# An antibody Fv against a Streptomyces DUF1871 protein

The surface this antibody covers on its target, a DUF1871 family protein from Streptomyces globisporus, is mostly helical. Basic and acidic side chains crowd one part of it, while another offers a nonpolar patch bordered by charged residues.

Target sequence: MRTGTGLTEKNLRRLLNEWDPIGVADDVPDEYDCMLAPLLGRLRRGADQAEIADFLRTELVEHFGLTPVPSQPEAMAGRLVALKAEDA

Starting antibody: VH: EVQLVESGGGLVQPGGSLRLSCAASGFTFDDYYIHWVRQAPGKGLEWVARIDPDVDYARYADSVKGRFTISADTSKNTAYLQMNSLRAEDTAVYYCARKMDDEEGYGGFLAYWGQGTLVTVSS VL: DIQMTQSPSSLSASVGDRVTITCRASQDISYHGYNYLAWYQQKPGKAPKLLIYWADILQSGVPSRFSGSGSGTDFTLTISSLQPEDFATYYCQQVLSKPWTFGQGTKVEIK

Predicted structure:
């Protein structure tokens, strides 16, 4: 029996591209693909909104070099956790 | 069942063109990247190109940039590889491939492969 | 581009032997604790078959005599007790950075 239509790589990619903290999604829609596996793994292990926000904040600073941290990672984390709930 | 079936291979002269097809079934076509991977006779595997059918975005290996174009027709569940300005070193079996199912795990590892189609570029 | 180098290029071994194949990436292919490496088996005239993903997770249906290990740049495929059906060429592949790249392959021949 197949379940889980909300928490897919396609849906995560779409959400990350809508968020687009670097502003490149229109030209480089695979820019955030490196984040998909770590993010999906955290969500499937039951990470809550605070843990996801910390991950996003760390990525913005350390991977993408963005300081001060843009784009409200706490709000985006909430959207990601909500996507996990669609899977249930 | 997930199936990928390549077609369109054949014999072509250098400088010629050929279009390969990858007919997909058993999954929602625009949910997954479709990749082309080739293997020259007696040689190893070389990734060639991939397309995201959802947003129609493609990437290519340097060895084929400017000569090959990957595309997708979601109404036919088919990806295409248009190969132009063919060279002898393009001779290979061409496979299309797709990653494992989302519910089995995450990551872009190629779990599903077609049978391959042979392209021979020879005078 | 990330280059993947396998060693050895070929080997011969007897049924029951322990076989080890190595794969080295030109750059670190770990990211947030995930190793972006796969191993494939290919038999003559057939498409490649995914054996191992995330460096150490067996794909469904793969016999438990296969295992993977390693992190960062150095990875190993081990066959603990070689069987006649393991005659094949084995490829590693990195999937962290585009273009995705394969190792040159290791041919395993059964004595």
């Amino acid at each position: 029996m197949r379940t889980g239509t909300g928490l897919t790589e396609k849906n995560l990619r779409r959400l990350l591209n809508e968020w687009d903290p670097i502003g490149v999604a229109d030209d480089v829609p695979d820019e955030y693909d490196c984040m998909l596996a770590p993010l999906l793994g955290r969500l499937r292990r039951g990470a809550d909104q605070a843990e996801i926000a910390d991950f996003l904040r760390t990525e913005l600073v350390e991977h993408f070099g963005l300081t001060p941290v843009p784009s409200q990672p706490e709000a985006m984390a909430g959207r990601l956790v909500a996507l996990k709930a669609e899977d249930a | 069942e997930v199936q990928l079936v390549e077609s369109g291979g054949g014999l072509v002269q250098p400088g010629g063109s050929l279009r390969l097809s990858c007919a997909a079934s058993g999954f929602t076509f625009d949910d997954y990247y479709i990749h082309w991977v080739r293997q020259a006779p007696g040689k190893g595997l070389e990734w060639v190109a991939r397309i995201d059918p959802d947003v129609d975005y493609a990437r290519y290996a340097d060895s084929v940039k400017g000569r090959f174009t990957i595309s997708a027709d979601t109404s036919k569940n088919t990806a295409y590889l248009q190969m132009n300005s063919l060279r002898a070193e393009d001779t290979a079996v061409y496979y299309c491939a797709r990653k494992m199912d989302d519910e089995e795990g995450y990551g872009g590892f190629l779990a599903y492969w077609g049978q391959g189609t042979l392209v021979t570029v020879s005078s | 581009d990330i280059q993947m180098t396998q060693s050895p290029s070929s080997l011969s071994a007897s049924v029951g032997d322990r076989v080890t194949i190595t794969c080295r990436a030109s750059q670190d292919i770990s990211y947030h604790g995930y190793n972006y490496l796969a191993w494939y088996q290919q038999k003559p005239g057939k498409a490649p078959k995914l054996l191992i993903y995330w460096a150490d997770i067996l794909q469904s249906g793969v016999p438990s005599r296969f295992s993977g290990s390693g992190s960062g740049t150095d990875f190993t495929l081990t066959i603990s007790s070689l069987q006649p059906e393991d005659f094949a060429t084995y490829y590693c592949q990195q999937v962290l950075s585009k273009p995705w790249t394969f190792g040159q392959g290791t041919k395993v021949e059964i004595k």

Every structure and outcome described here is computed, and none is measured. Residues are numbered sequentially along each chain, without an antibody numbering scheme. Each design is built on the best one so far, the incumbent, and compared with it.

## The CDR1 loops

Is the heavy-chain D31E design worse at binding the target than the starting antibody?

Result: Yes, it is predicted to be worse. Heavy-chain D31 rests against target K10 and forms a salt bridge with it. Glutamate keeps the charge but reaches further, which may suit the spacing less well, although its position is too uncertain to tell.

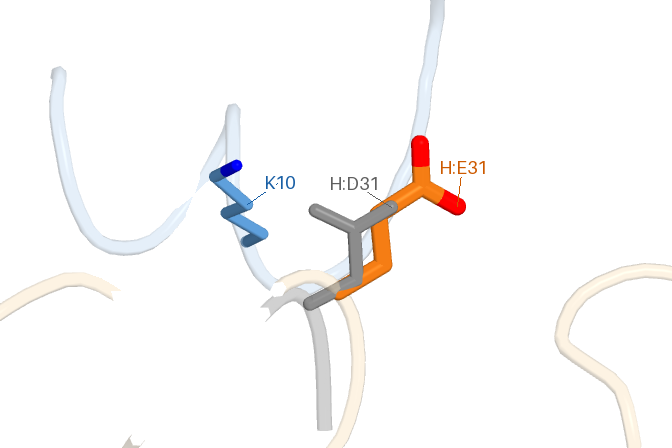
Heavy-chain D31E beside target K10, with the old side chain in gray, the new one in orange and the target in blue. These views use one predicted model apiece and draw its polar contacts as dashes; the text counts only contacts that most of the models share.

True or false: light-chain Y31W makes the antibody a weaker binder.

Result: True, its predicted binding is much weaker. The tyrosine lies against target C34, P38 and H63 and hydrogen-bonds to E59. Tryptophan cannot be placed reliably; its larger ring, lacking the hydroxyl, may be a poor fit here.

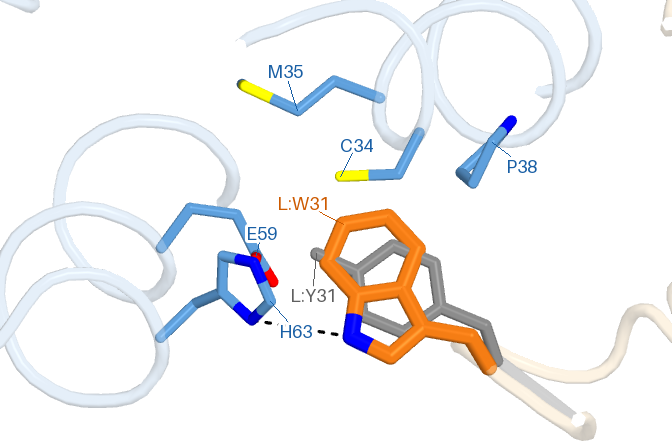
Light-chain Y31W with target C34, M35, P38, E59 and H63.

## The CDR3 loops and their neighbours

How would you characterise the impact of heavy-chain G108P with light-chain L96K on the bound state?

Result: The bound state is predicted to be stabilised, and this design becomes the incumbent. Neither position touches the target consistently, before or after, so contacts do not explain the gain. Proline might stiffen CDR-H3, but neither substitution can be credited alone.

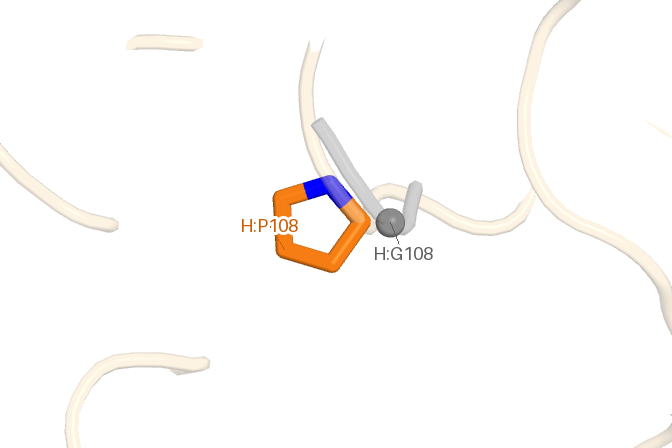
Heavy-chain G108P, with no target residue near enough to draw.

Would you keep or drop the design with heavy-chain V55L and D102G?

Result: Drop it; predicted binding suffers badly. In the incumbent, heavy-chain V55 sits against target P29, while heavy-chain D102 touches target T8 and hydrogen-bonds through its backbone to target R44. Neither replacement has a dependable modelled position. Leucine could crowd the proline, or glycine could loosen CDR-H3, but their effects cannot be separated.

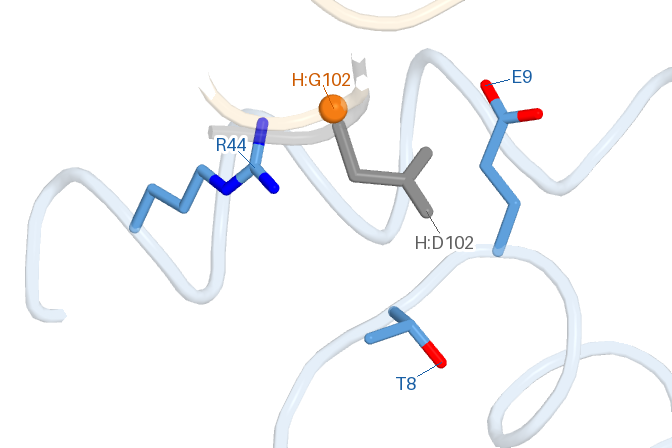
Heavy-chain D102G with target T8, E9 and R44.

Is the design with heavy-chain E103T and light-chain Y31H a worse binder than the incumbent?

Result: Yes, it is expected to be worse. Heavy-chain E103 only grazes target G4 and R44, whereas the threonine's backbone hydrogen-bonds to R44, and heavy-chain D102 gains contact with target E9. The light-chain histidine keeps the bond to target E59 but loses the tyrosine's packing against C34, P38 and H63. That loss may outweigh the gains, though neither substitution is tested alone.

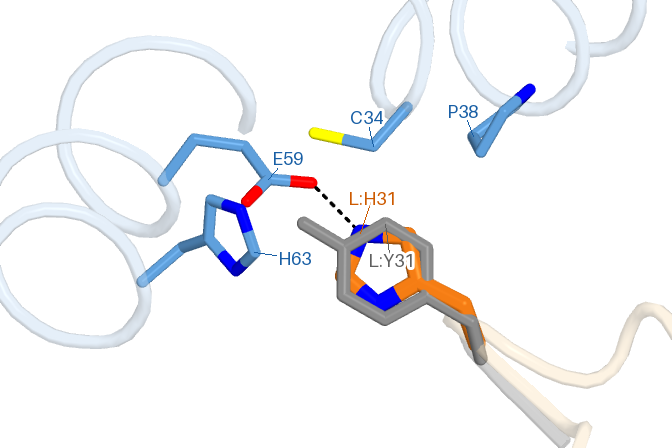
Light-chain Y31H with target C34, P38, E59 and H63.

True or false: heavy-chain G105V weakens binding.

Result: True, modelled binding weakens. The glycine brushes target R44, and valine finds no lasting partner. Heavy-chain D102 loses contact with target T8. New interactions elsewhere, including a salt bridge from heavy-chain D31 to target R2, apparently do not compensate.

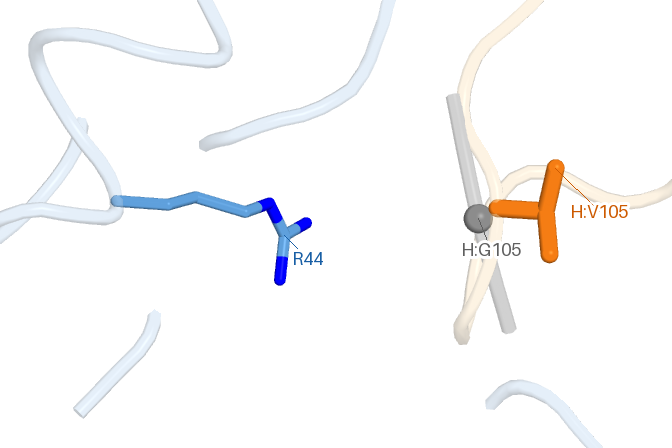
Heavy-chain G105V near target R44.

What impact does heavy-chain G105K have on the bound state?

Result: The bound state is predicted to be destabilised. Lysine also fails to engage the target, and heavy-chain D102 again leaves target T8, although heavy-chain Y106 and light-chain Y34 gain hydrogen bonds to the backbone of target A37. Since two very different side chains both lose, the loop may depend on glycine's small size or backbone freedom.

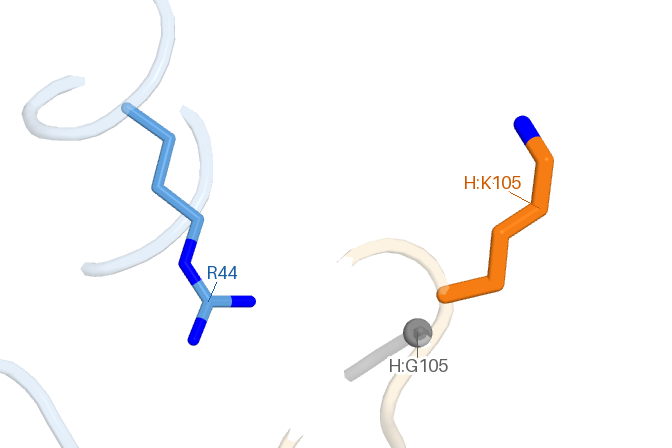
Heavy-chain G105K near target R44.

Would you keep the heavy-chain D102N design or drop it?

Result: Drop it; computed binding falls sharply. Asparagine is about the size of aspartate and could in principle keep the contact with target T8 and the backbone bond to R44, yet its placement is unresolved. The negative charge may matter, perhaps because that arginine is close.

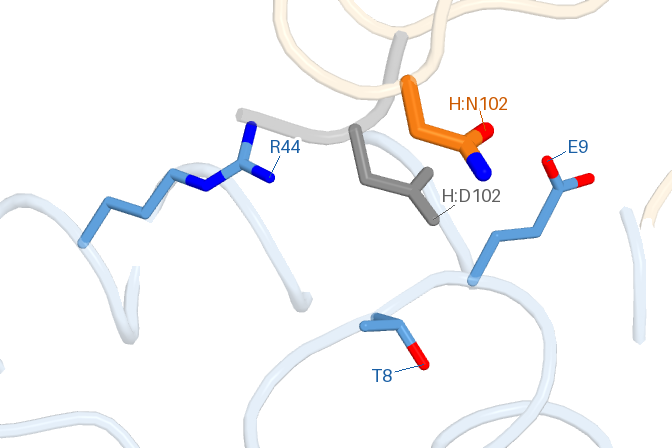
Heavy-chain D102N with target T8, E9 and R44.

## Around the charged patch

Is the heavy-chain Y33Q design worse at binding than the incumbent?

Result: Yes, it is predicted to be far worse. The tyrosine lies against target R13 and hydrogen-bonds to both R13 and D33. Glutamine makes only glancing contact with target E9, R13 and D33, suggesting that a shorter, flexible, neutral side chain cannot hold these charged partners.

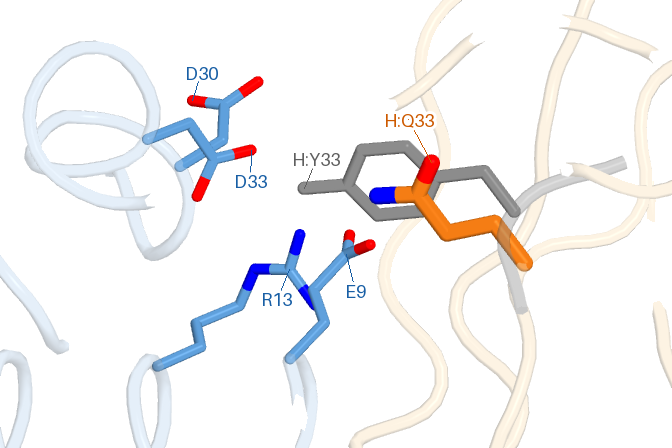
Heavy-chain Y33Q with target E9, R13, D30 and D33.

True or false: heavy-chain Y33W with light-chain Y31N makes a weaker binder.

Result: True, it is expected to be much weaker. Two tyrosines that both pack and hydrogen-bond are removed, the heavy-chain one at target R13 and D33, and the light-chain one around target P38 and E59. The model leaves both replacements poorly defined, and the loss cannot be apportioned between them.

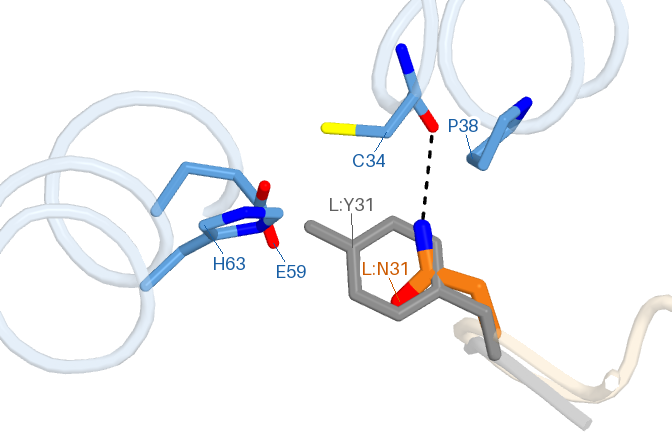
Light-chain Y31N with target C34, P38, E59 and H63.

How would you characterise the impact of heavy-chain Y33R with light-chain Y36W on the bound state?

Result: Its predicted stability is essentially unaltered, so the incumbent stays. The arginine forms a salt bridge with target D33 but sits near the like charge of target R13, which now pairs with heavy-chain D52. The tryptophan settles against target A37 and P38, which the old tyrosine only skimmed, while light-chain Y31 loses its contact with P38. These gains and costs plausibly cancel.

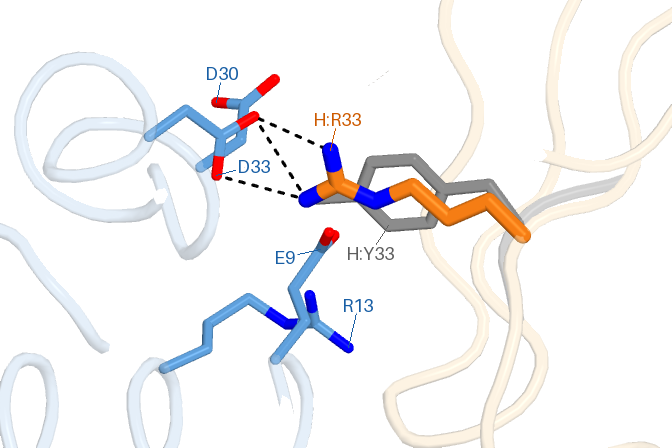
Heavy-chain Y33R with target E9, R13, D30 and D33.

Would you keep or drop heavy-chain D31L?

Result: Drop it; predicted binding suffers greatly. Leucine still touches target K10 but cannot form the salt bridge. Heavy-chain D54 also loses its bridge to target R14, and heavy-chain D102 its contact with target T8. Taken with the smaller loss for glutamate, this suggests that charge matters most here, with length also playing a part.

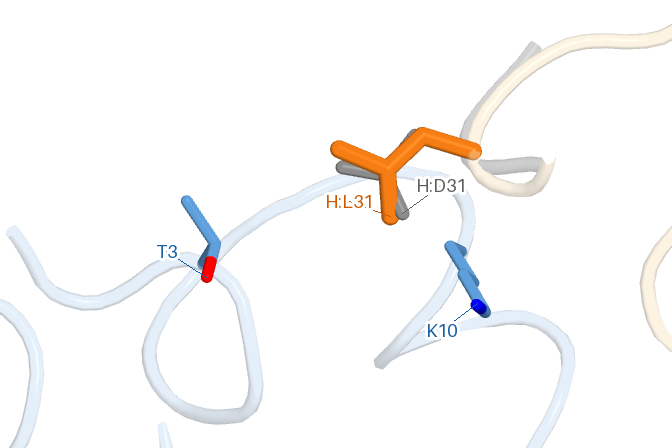
Heavy-chain D31L with target T3 and K10.

Does the heavy-chain R50I design bind worse than the incumbent?

Result: Yes, far worse in the prediction. The arginine forms a salt bridge with target D30, in a loop. Where isoleucine would sit is unclear, but a short nonpolar side chain cannot replace that pairing, which probably accounts for the loss.

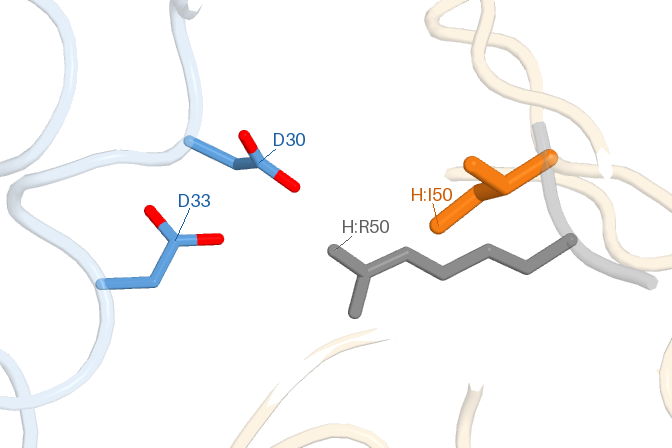
Heavy-chain R50I with target D30 and D33.

True or false: heavy-chain D52S makes the antibody a weaker binder.

Result: True, computed binding is much weaker. The aspartate has only marginal contact with target R13 and the serine's position is uncertain, so contacts do not explain so large an effect. The negative charge may help offset the arginine even without a close salt bridge.

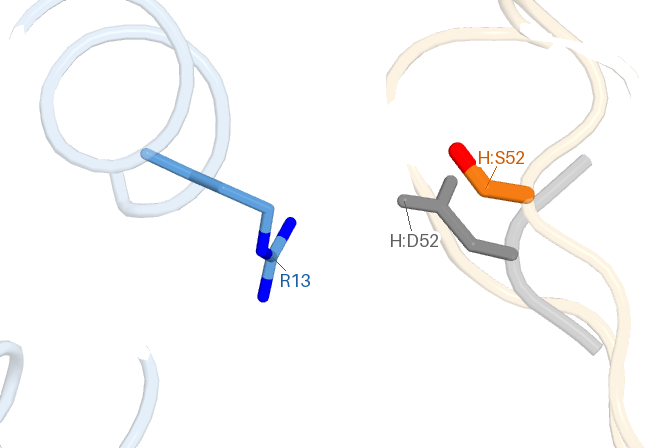
Heavy-chain D52S near target R13.

## CDR-L1 and the nonpolar patch

How does light-chain Y31K affect the bound state?

Result: The modelled bound state is destabilised. Lysine forms a salt bridge with target E59 and a hydrogen bond with H63, and the backbone of heavy-chain G105 gains a bond to target R44. However, the ring's packing against target C34, P38 and H63 disappears. As in the histidine design, polar bonds seem a poor exchange for the tyrosine's fit.

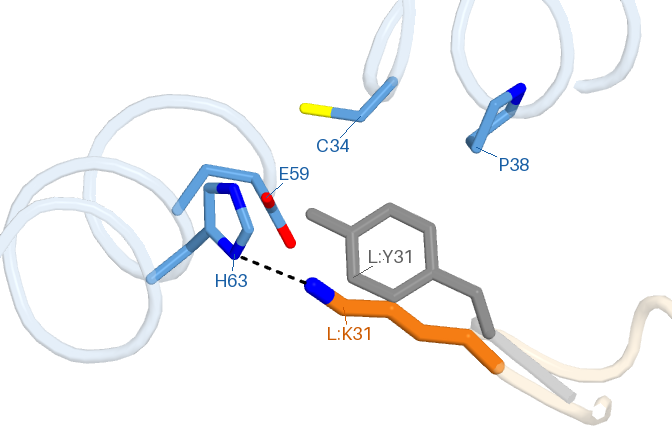
Light-chain Y31K with target C34, P38, E59 and H63.

Would you keep the light-chain Y34L design or drop it?

Result: Keep it; predicted binding improves, making this the new incumbent. The tyrosine it replaces rests on target P38, whereas leucine covers both A37 and P38. A compact aliphatic side chain probably fits these small nonpolar residues more closely.

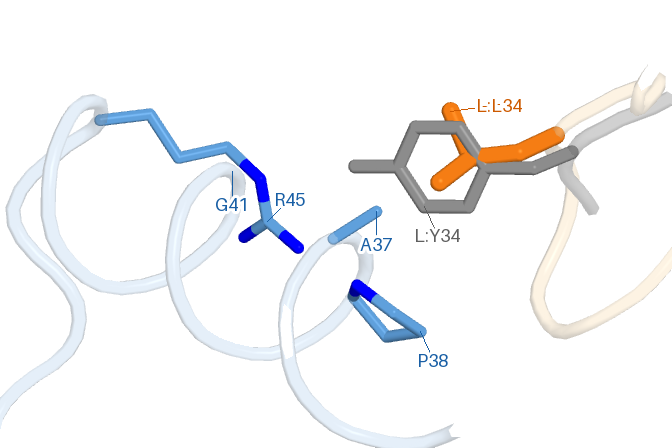
Light-chain Y34L with target A37, P38, G41 and R45.

Is the light-chain N35E design worse at binding than the incumbent?

Result: No, it is predicted to be about equivalent, and the incumbent stays. Neither asparagine nor glutamate makes sustained contact with the target, which may be why the added charge matters so little.

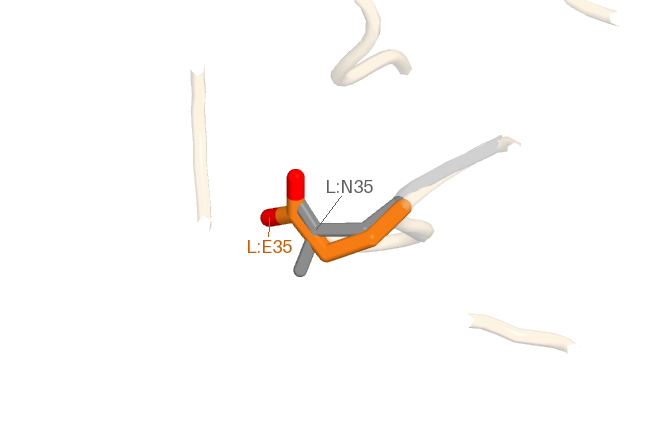
Light-chain N35E, with no target residue within drawing range.

## The whole interface

The best design carries heavy-chain G108P with light-chain L96K and Y34L. It is predicted to bind far better than the starting antibody, with moderate confidence in the modelled interface.

Final antibody: VH: EVQLVESGGGLVQPGGSLRLSCAASGFTFDDYYIHWVRQAPGKGLEWVARIDPDVDYARYADSVKGRFTISADTSKNTAYLQMNSLRAEDTAVYYCARKMDDEEGYGPFLAYWGQGTLVTVSS VL: DIQMTQSPSSLSASVGDRVTITCRASQDISYHGLNYLAWYQQKPGKAPKLLIYWADILQSGVPSRFSGSGSGTDFTLTISSLQPEDFATYYCQQVKSKPWTFGQGTKVEIK

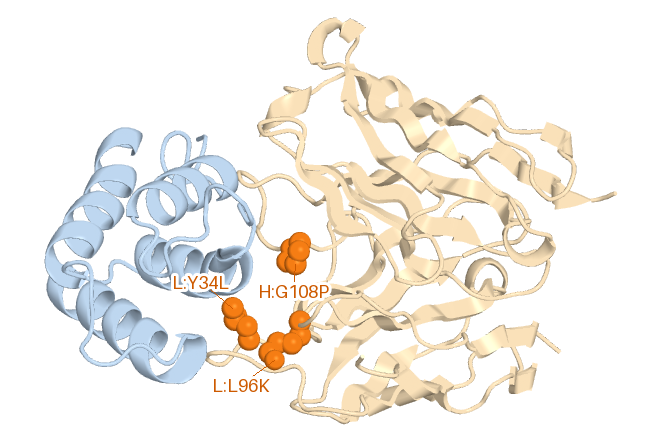
The final complex, with the target in pale blue, the antibody in pale orange and side chains that differ from the start as orange spheres.

At the charged patch, the predictions favour complementary charges. Heavy-chain D30, D31 and D54 pair with target K10, heavy-chain K99 with target E9, and heavy-chain R50 and R59 and light-chain K98 with target D30. Of these antibody residues, only D31 and R50 are tested, and both are best retained. So are heavy-chain D52 and D102, despite their lack of salt bridges in the final model. Heavy-chain position 33 appears to need a side chain that engages target D33: tyrosine does so, and arginine breaks even when accompanied by light-chain Y36W.

At the nonpolar patch, they favour close packing: tyrosine at light-chain 31, covering target C34 and P38 while bonding to E59, and leucine at light-chain 34, over target A37 and P38. The untested rings of heavy-chain Y106 and light-chain H32 and W54 cover more of this surface. Away from direct contact, heavy-chain P108 and light-chain K96 are favoured as a pair.

The predictions argue against neutralising the tested aspartates or heavy-chain R50, lengthening heavy-chain D31, adding bulk at heavy-chain G105, or exchanging light-chain Y31 for a larger ring or a more polar side chain.